Q: An arginine on one helix of the target, a bacterial plasmid stabilization system protein, is ringed by light-chain side chains of my starting antibody Fv.

The target is: MRDYIFLRQAERYLRKMQPNDQVRIFNALDSLIADASTLDIKSLKGRSDFRLRVGKYRILFREDRENQVYVITSIGSRGDVYK

The starting design is: VH: EVQLVESGGGLVQPGGSLRLSCAASGFTFIYYWMNWVRQAPGKGLEWVGEIKDKYDGSTTHYAESVKGRFTISRDDSKNSLYLQMNSLKTEDTAVYYCARLPVLVFGPNGYIDPPAPWGQGTTVTVSS VL: DIVMTQTPLSLSVTPGQPASISCKSSQSLLDDNGILDLNWVLQKPGQSPQRLIYEASNRDSGVPDRFSGSGSGTDFTLKISRVEAEDVGVYYCMQSKEGYTFGQGTKLEIK

In silico complex, binder last:
Amino acid sequence: MRDYIFLRQAERYLRKMQPNDQVRIFNALDSLIADASTLDIKSLKGRSDFRLRVGKYRILFREDRENQVYVITSIGSRGDVYK
Amino acid sequence: EVQLVESGGGLVQPGGSLRLSCAASGFTFIYYWMNWVRQAPGKGLEWVGEIKDKYDGSTTHYAESVKGRFTISRDDSKNSLYLQMNSLKTEDTAVYYCARLPVLVFGPNGYIDPPAPWGQGTTVTVSS
Amino acid sequence: DIVMTQTPLSLSVTPGQPASISCKSSQSLLDDNGILDLNWVLQKPGQSPQRLIYEASNRDSGVPDRFSGSGSGTDFTLKISRVEAEDVGVYYCMQSKEGYTFGQGTKLEIK
């Protein structure tokens, strides 16, 4: 994967976050592109997305292999992100 | 460059049907919510409905004035947006625009996606 | 379901003078993330609509800085610091919180 994109829910959540937390999210996504094996990632049972844990935040994402992009579908804290 | 091109407008009798198309280019269509907006002659803009991206299941929402009569769909493999209009009324006479209305944040620094132009519109006339 | 009300519906301005357009929504446009879902759209004579402002105060790329948006909750304002001949057209506010709804439009003309 070469890049990532924030879909509407994720980008709106990101924009209200504190700057230091935004940097942590971007650093984690840069690591996802570089080497996903270093990250706390789970595939979600019964779903086609993955969960990346970054401190108190949970990032839901999918792979767009055709465009070589991680699609960030949702950001939230704990259980709220799964809704 | 981003382009949206509507087609399929024409003259139709009340109670008839018509299918509009919107060809999209210059952006990755599958990531975006898409919209239909109309403008009756000499009137203001009226939102018709939206269709969400495929990651939200391409779900649709409609203005009350068209609900049950109009159907929005998309074909992401063809970068195309559609509006199926059934049970047409004279008050549906308008120029119909397709539009990419939401703003998305892209890339590692979270920059704002440039705005997309609206299409040129396609005219639907519902008349006896 | 959200109703958008614009005032005035028509505005005639001497070139170089300021203009102000008000928009009021029937419900708060502040979303759960603290973002104001209010947009300003201009339709110039004979042209398709174009967005000027998103999230109440952010100018789209290429929009001159003489355009500014402000507001909170249910009350919003578009200001043009010095009106130019190219600013002629119909200005719409548009909510984007629940579907989309346009105001009635404000026709701006040059005296």

What does the interface look like?

A: That arginine is Arg12, which pairs with LC Asp31 and LC Asp37, while heavy-chain loops cover Ile5, Leu7 and Arg8. HC and LC mark the antibody's heavy and light chains, each numbered sequentially; unmarked residues are the target's. All structures and outcomes here are model predictions, and experiments might disagree.

Q: What is the verdict on HC Val105Thr + HC Phe106Gly + HC Gly107Arg + HC Pro108Gly?

A: Strongly detrimental, by prediction. This stretch of CDR-H3 gains a backbone hydrogen bond to Tyr4 but gives up packing against Tyr4, Ile5 and Glu11. Stripping away so much nonpolar surface may explain the loss.

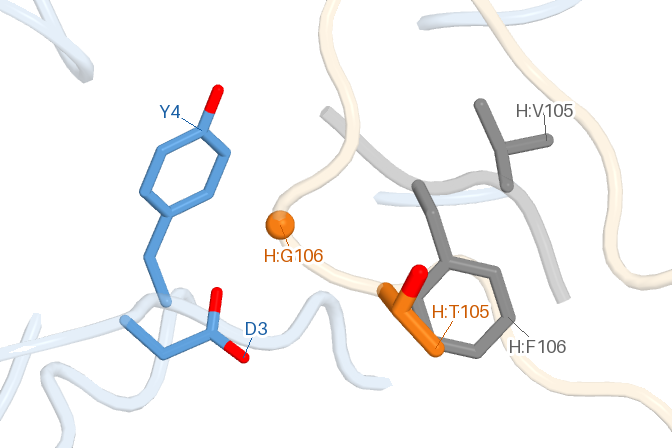
HC Val105Thr and HC Phe106Gly are overlaid near Asp3 and Tyr4, with old side chains gray, new ones orange and target residues blue. Throughout, dashed lines are the polar contacts of just the one model drawn; only those that persist from model to model count as bonds in the text.

Q: Does HC Asp56Glu + HC Leu104Arg enhance binding?

A: Yes, predicted binding improves, making this the best design so far. In CDR-H2, the longer HC Glu56 reaches Leu7 and the Arg8 backbone. HC Arg104 trades leucine's packing against Leu7 and Arg8 for contact with Glu11 and a hydrogen bond to the Phe6 backbone. The pose shifts, and either replacement could be responsible.

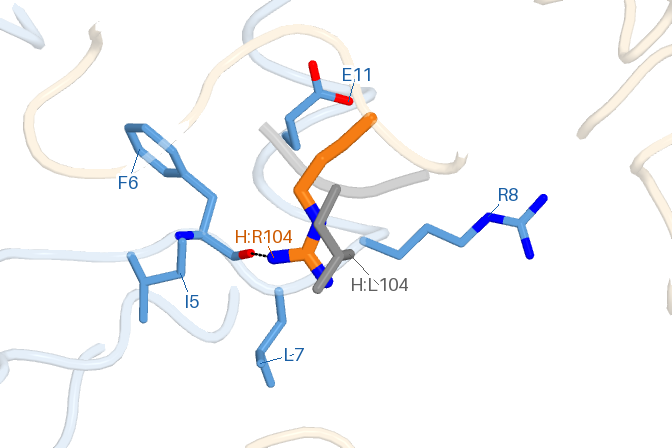
HC Leu104Arg is shown with Phe6, Leu7, Arg8 and Glu11.

Q: How would you classify binding with HC Tyr55Val + HC Asn109Phe + LC Gly34Asp + LC Glu55Leu?

A: Greatly decreased in the prediction, with no reliable pose. The new nonpolar side chains cannot reproduce the hydrogen bonds from HC Tyr55 to Asp64 and HC Asn109 to Asp3, or LC Glu55's salt bridge to Arg15, which plausibly contributes.

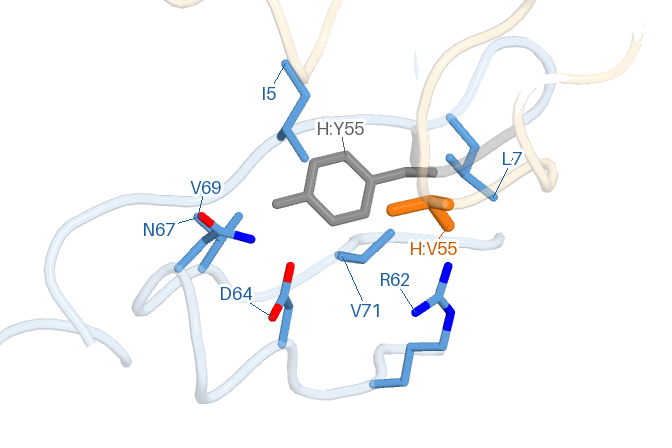
HC Tyr55Val is laid onto the earlier pose near Arg62, Asp64 and Val71.

Q: Your verdict on HC Ile30Ala + HC Val103Asp + HC Arg104Ile + HC Phe106Val?

A: Predicted to be very detrimental. HC Asp103 gains a salt bridge to Arg8, but HC Ile104 loses the bond to the Phe6 backbone. HC Val106 keeps Leu14 and Arg15 while surrendering the ring's contacts with Phe6, Glu11 and Phe26. The new charge pair apparently cannot offset the combined losses.

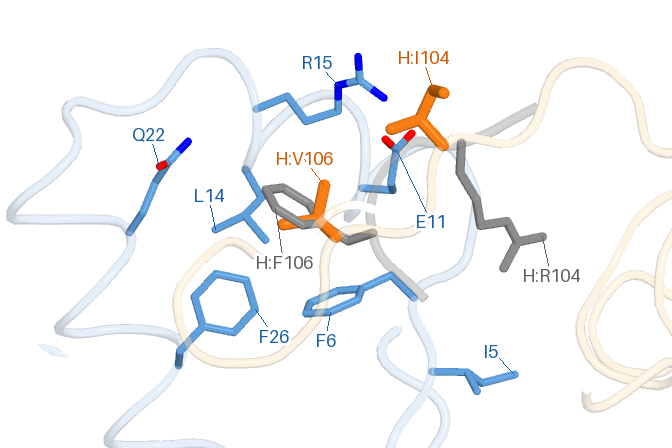
HC Phe106Val and HC Arg104Ile appear with Phe6, Glu11, Leu14, Arg15 and Phe26.

Q: Does HC Val105Ile + LC Gly34His strengthen binding?

A: No, computed binding is about the same, and neither is kept. HC Ile105 preserves valine's backbone bond to Glu11 and packing against Arg15. LC Gly34 only grazes Lys16, and histidine finds no lasting partner.

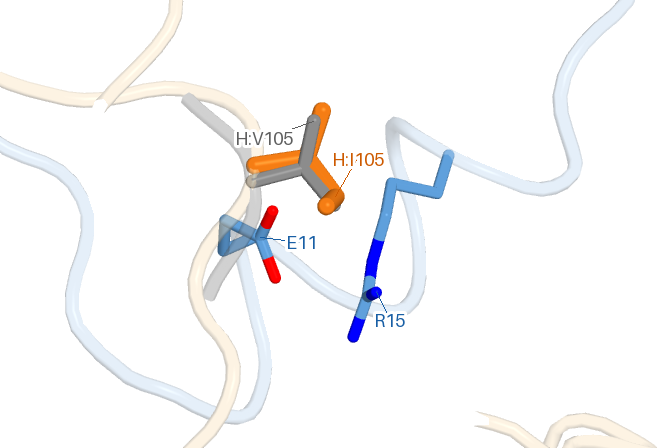
HC Val105Ile is shown beside Glu11 and Arg15.

Q: Is binding increased, decreased or unchanged by HC Tyr55Ser + LC Asp31Asn + LC Tyr54Phe + LC Glu55Asp?

A: Sharply decreased, as modelled. The pose shifts, and little HC Ser55 loses tyrosine's contacts with Ile5, Asp64, Val69 and Val71. In CDR-L1, neutral LC Asn31 loses the Arg12 salt bridge, whereas LC Asp55 still pairs with Arg15. The framework replacement at LC 54 makes no steady contact.

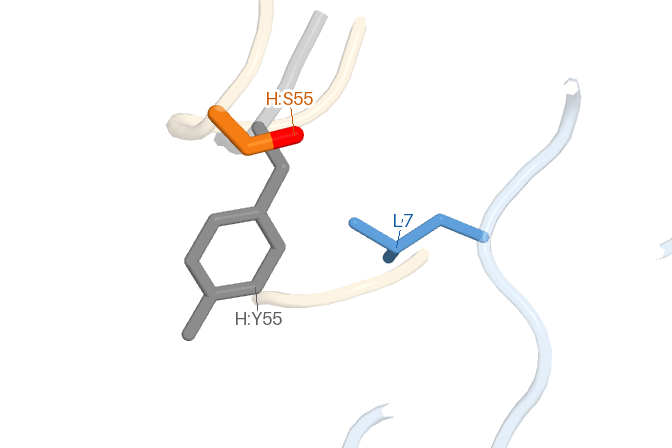
HC Tyr55Ser is overlaid near Leu7.

Q: And the verdict on HC Glu56Asp + HC Phe106Val + LC Glu98Ser + LC Gly99Leu?

A: Detrimental, the prediction says. The shorter HC Asp56 no longer reaches the Arg8 backbone, and HC Val106 merely brushes Tyr4 and Ile5. Neither CDR-L3 position engages the target, so the heavy-chain changes seem the likelier cause.

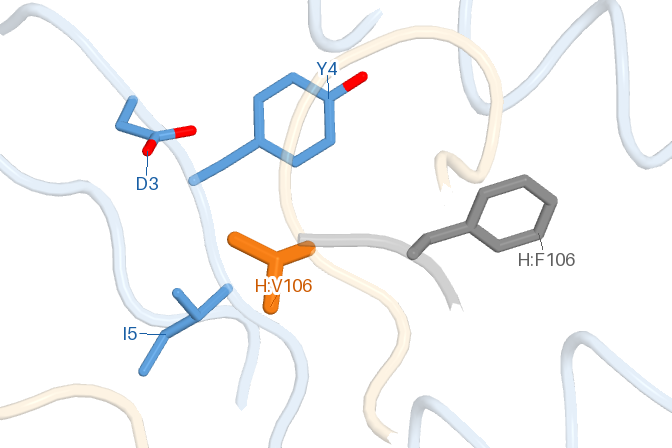
HC Phe106Val is overlaid near Asp3, Tyr4 and Ile5.

Q: Does HC Ile30Ala + HC Trp33Ser + HC Arg104Leu + LC Asn33Asp improve binding?

A: No, expected binding falls steeply, and the mutant's placement is uncertain. The replacements remove side chains resting against Asn67, Arg8, Glu11 and Arg12, respectively. Losing tryptophan's broad face against Arg8 may matter, but nothing isolates it.

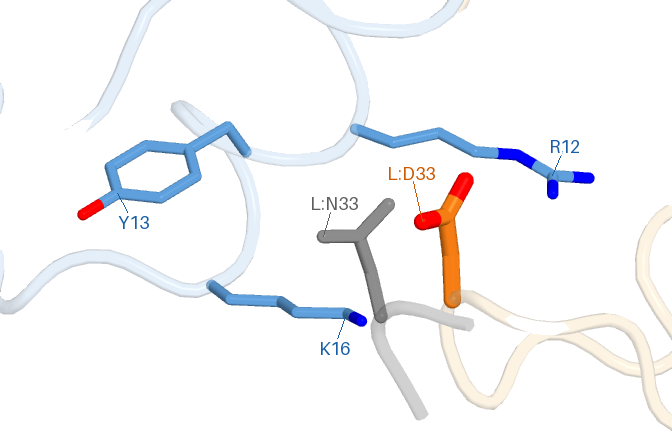
LC Asn33Asp is shown with Arg12, Tyr13 and Lys16.

Q: How do you classify binding with HC Tyr31Trp + HC Asn109Asp?

A: Decreased, by prediction. In CDR-H1, HC Trp31 keeps Ile5 but loses Val69 and tyrosine's hydrogen bond to Asp3. HC Asp109 loses asparagine's bonds to Asp3 and Tyr4, perhaps because the two aspartates repel.

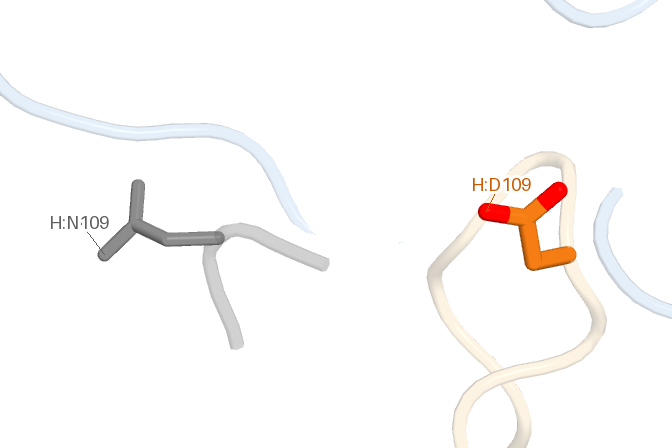
HC Asn109Asp is overlaid, with no target residue near enough to draw.

Q: What about the verdict on HC Pro102Arg + HC Val103Phe + HC Phe106Val + LC Asp31Glu?

A: Predicted to be beneficial, and all four enter the best design so far. LC Glu31 pairs with both Arg8 and Arg12, where the shorter aspartate reaches only Arg12. The pose shifts: HC Val106 rests against Ile5, while HC Val105 takes over packing against Phe6, Leu14 and Phe26 and bonds to the Phe6 backbone. The contacts offer no case for HC Phe103, which leaves Arg8, or HC Arg102, which brings a like charge near it.

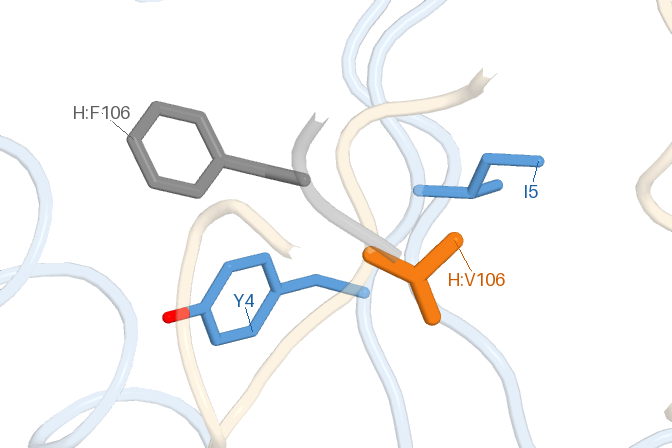
HC Phe106Val is overlaid beside Tyr4 and Ile5.

Q: Does HC Ile30Leu + HC Arg102Gly + HC Gly107Arg + LC Glu31Asp enhance binding?

A: No, it reduces modelled binding. HC Arg107 gains a salt bridge to Asp3 but loses glycine's backbone bond to Tyr4, and LC Asp31 lets go of Arg8. Those losses may outweigh removing the like charge at HC 102.

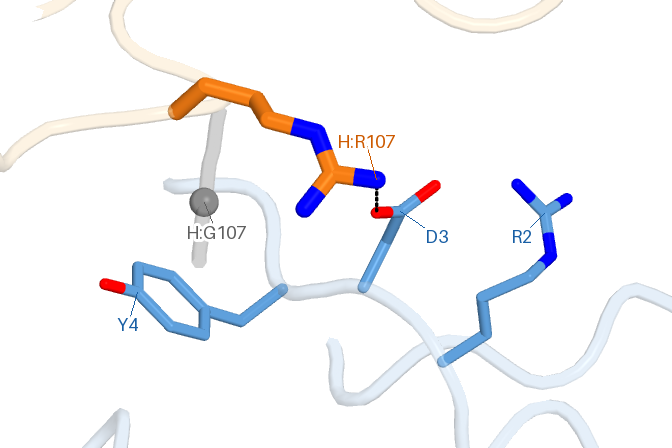
HC Gly107Arg appears with Arg2, Asp3 and Tyr4.

Q: Does binding rise, fall or hold with HC Ile30Thr + HC Asp53Glu + HC Val106Glu + LC Asp32Pro?

A: It is predicted to fall greatly, with no dependable pose. HC Glu106 puts charge where valine meets nonpolar Ile5, and LC Pro32 cannot keep aspartate's salt bridge to Arg12. Both are plausible costs.

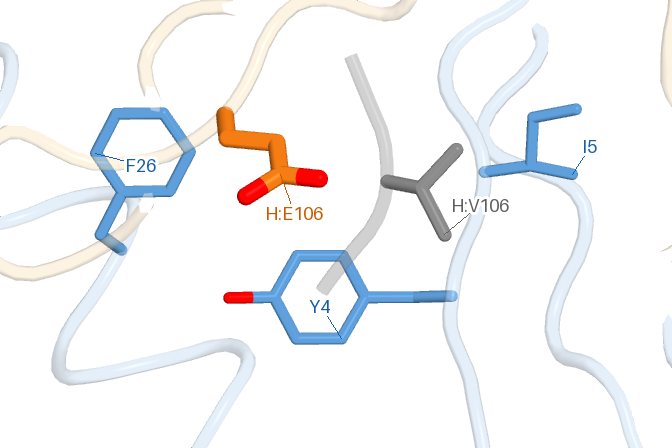
HC Val106Glu is laid onto the earlier pose near Tyr4, Ile5 and Phe26.

Q: Your verdict on HC Gly107Asn + LC Ile35Val?

A: Detrimental, as computed. LC Val35 packs more closely against Arg15, but HC Asn107 loses the backbone bond to Tyr4. Glycine's flexibility may be what lets the loop lie along that strand.

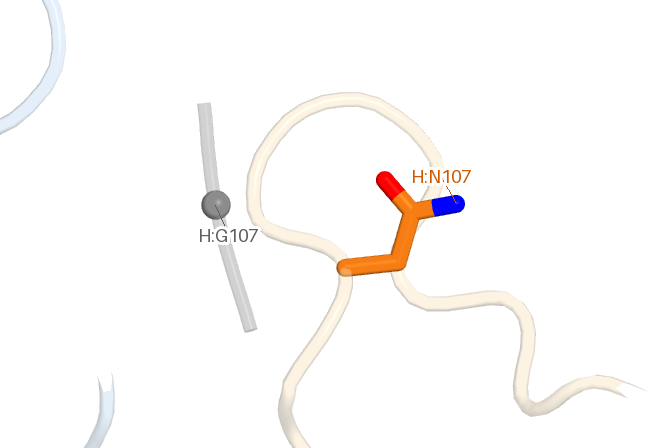
HC Gly107Asn is overlaid, with no target residue within drawing range.

Q: Does HC Tyr31Asp + HC Glu56Leu + HC Gly107Tyr + LC Asp32Asn help binding?

A: No, predicted binding is far weaker, and no trustworthy pose emerges. Possible reasons include placing an acid near Asp3, crowding the backbone at Tyr4, and removing the carboxylates that hold Arg12 and the Arg8 backbone.

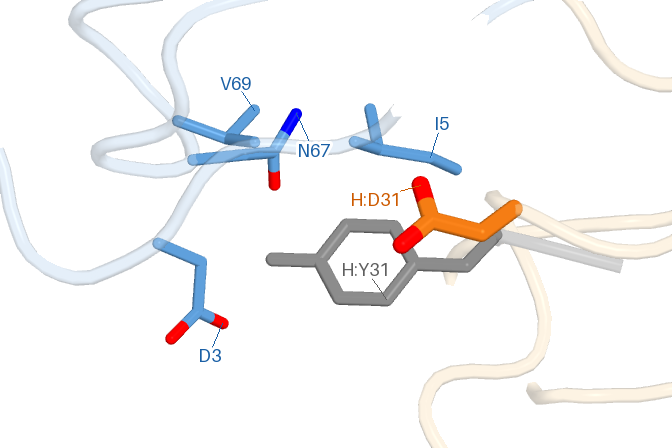
HC Tyr31Asp is laid onto the earlier pose near Asp3, Ile5 and Val69.

Q: How would you classify binding with HC Arg102Gln + HC Val105Thr + HC Val106Gly + HC Pro108Gly?

A: Decreased in the prediction. The more polar HC Thr105 keeps the Phe6 backbone bond but loses Leu14 and Phe26, while the glycines give up packing against Ile5 and Asp3. Backbone pairing seems to need nonpolar side chains alongside it.

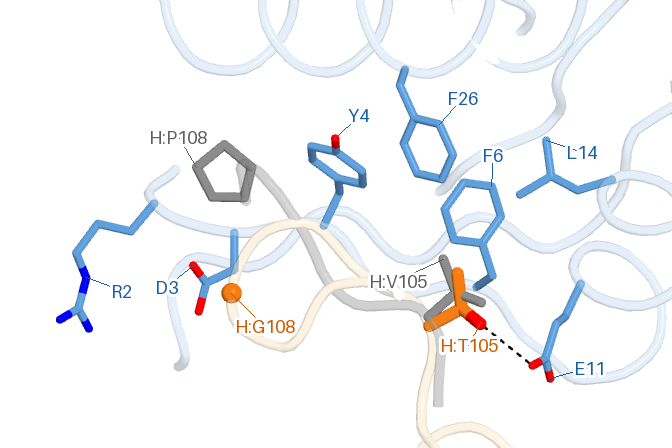
HC Val105Thr and HC Pro108Gly are shown with Asp3, Phe6, Leu14 and Phe26.

Q: Which design is best overall?

A: The one carrying HC Asp56Glu + HC Pro102Arg + HC Val103Phe + HC Leu104Arg + HC Phe106Val + LC Asp31Glu. It is predicted to bind far better than the start, with a confidently modelled interface.

Its sequence is: VH: EVQLVESGGGLVQPGGSLRLSCAASGFTFIYYWMNWVRQAPGKGLEWVGEIKDKYEGSTTHYAESVKGRFTISRDDSKNSLYLQMNSLKTEDTAVYYCARLRFRVVGPNGYIDPPAPWGQGTTVTVSS VL: DIVMTQTPLSLSVTPGQPASISCKSSQSLLEDNGILDLNWVLQKPGQSPQRLIYEASNRDSGVPDRFSGSGSGTDFTLKISRVEAEDVGVYYCMQSKEGYTFGQGTKLEIK

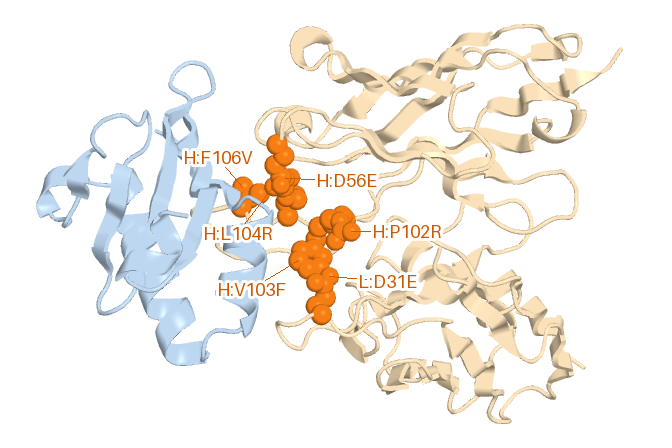
The final complex shows the target in pale blue, the binder in pale orange and side chains changed from the start as orange spheres.

Q: What does this target want from a binder?

A: The predictions favor a CDR-H3 that pairs with the target's strand, through backbone bonds from HC Val105 to Phe6 and HC Gly107 to Tyr4, with nonpolar packing from HC 105, 106 and 108. HC Arg104 adds a bond to the Phe6 backbone. Context matters, since HC Phe106Val appears in both improved and weakened mutants.

They also favor aromatics: HC Tyr31 and HC Tyr55 cover nonpolar strand residues while bonding to Asp3 and Asp64, and HC Trp33 lies against Arg8. Acids suit the basic helix, with glutamate's reach at HC 56 and LC 31, LC Asp32 facing Arg12 and LC Glu55 facing Arg15.

Because replacements come in groups, each preference is an inference. On that basis, the predictions disfavor shrinking those aromatics, neutralizing those acids, adding a side chain at HC 107, or putting glycine or charge where HC 106 meets Ile5.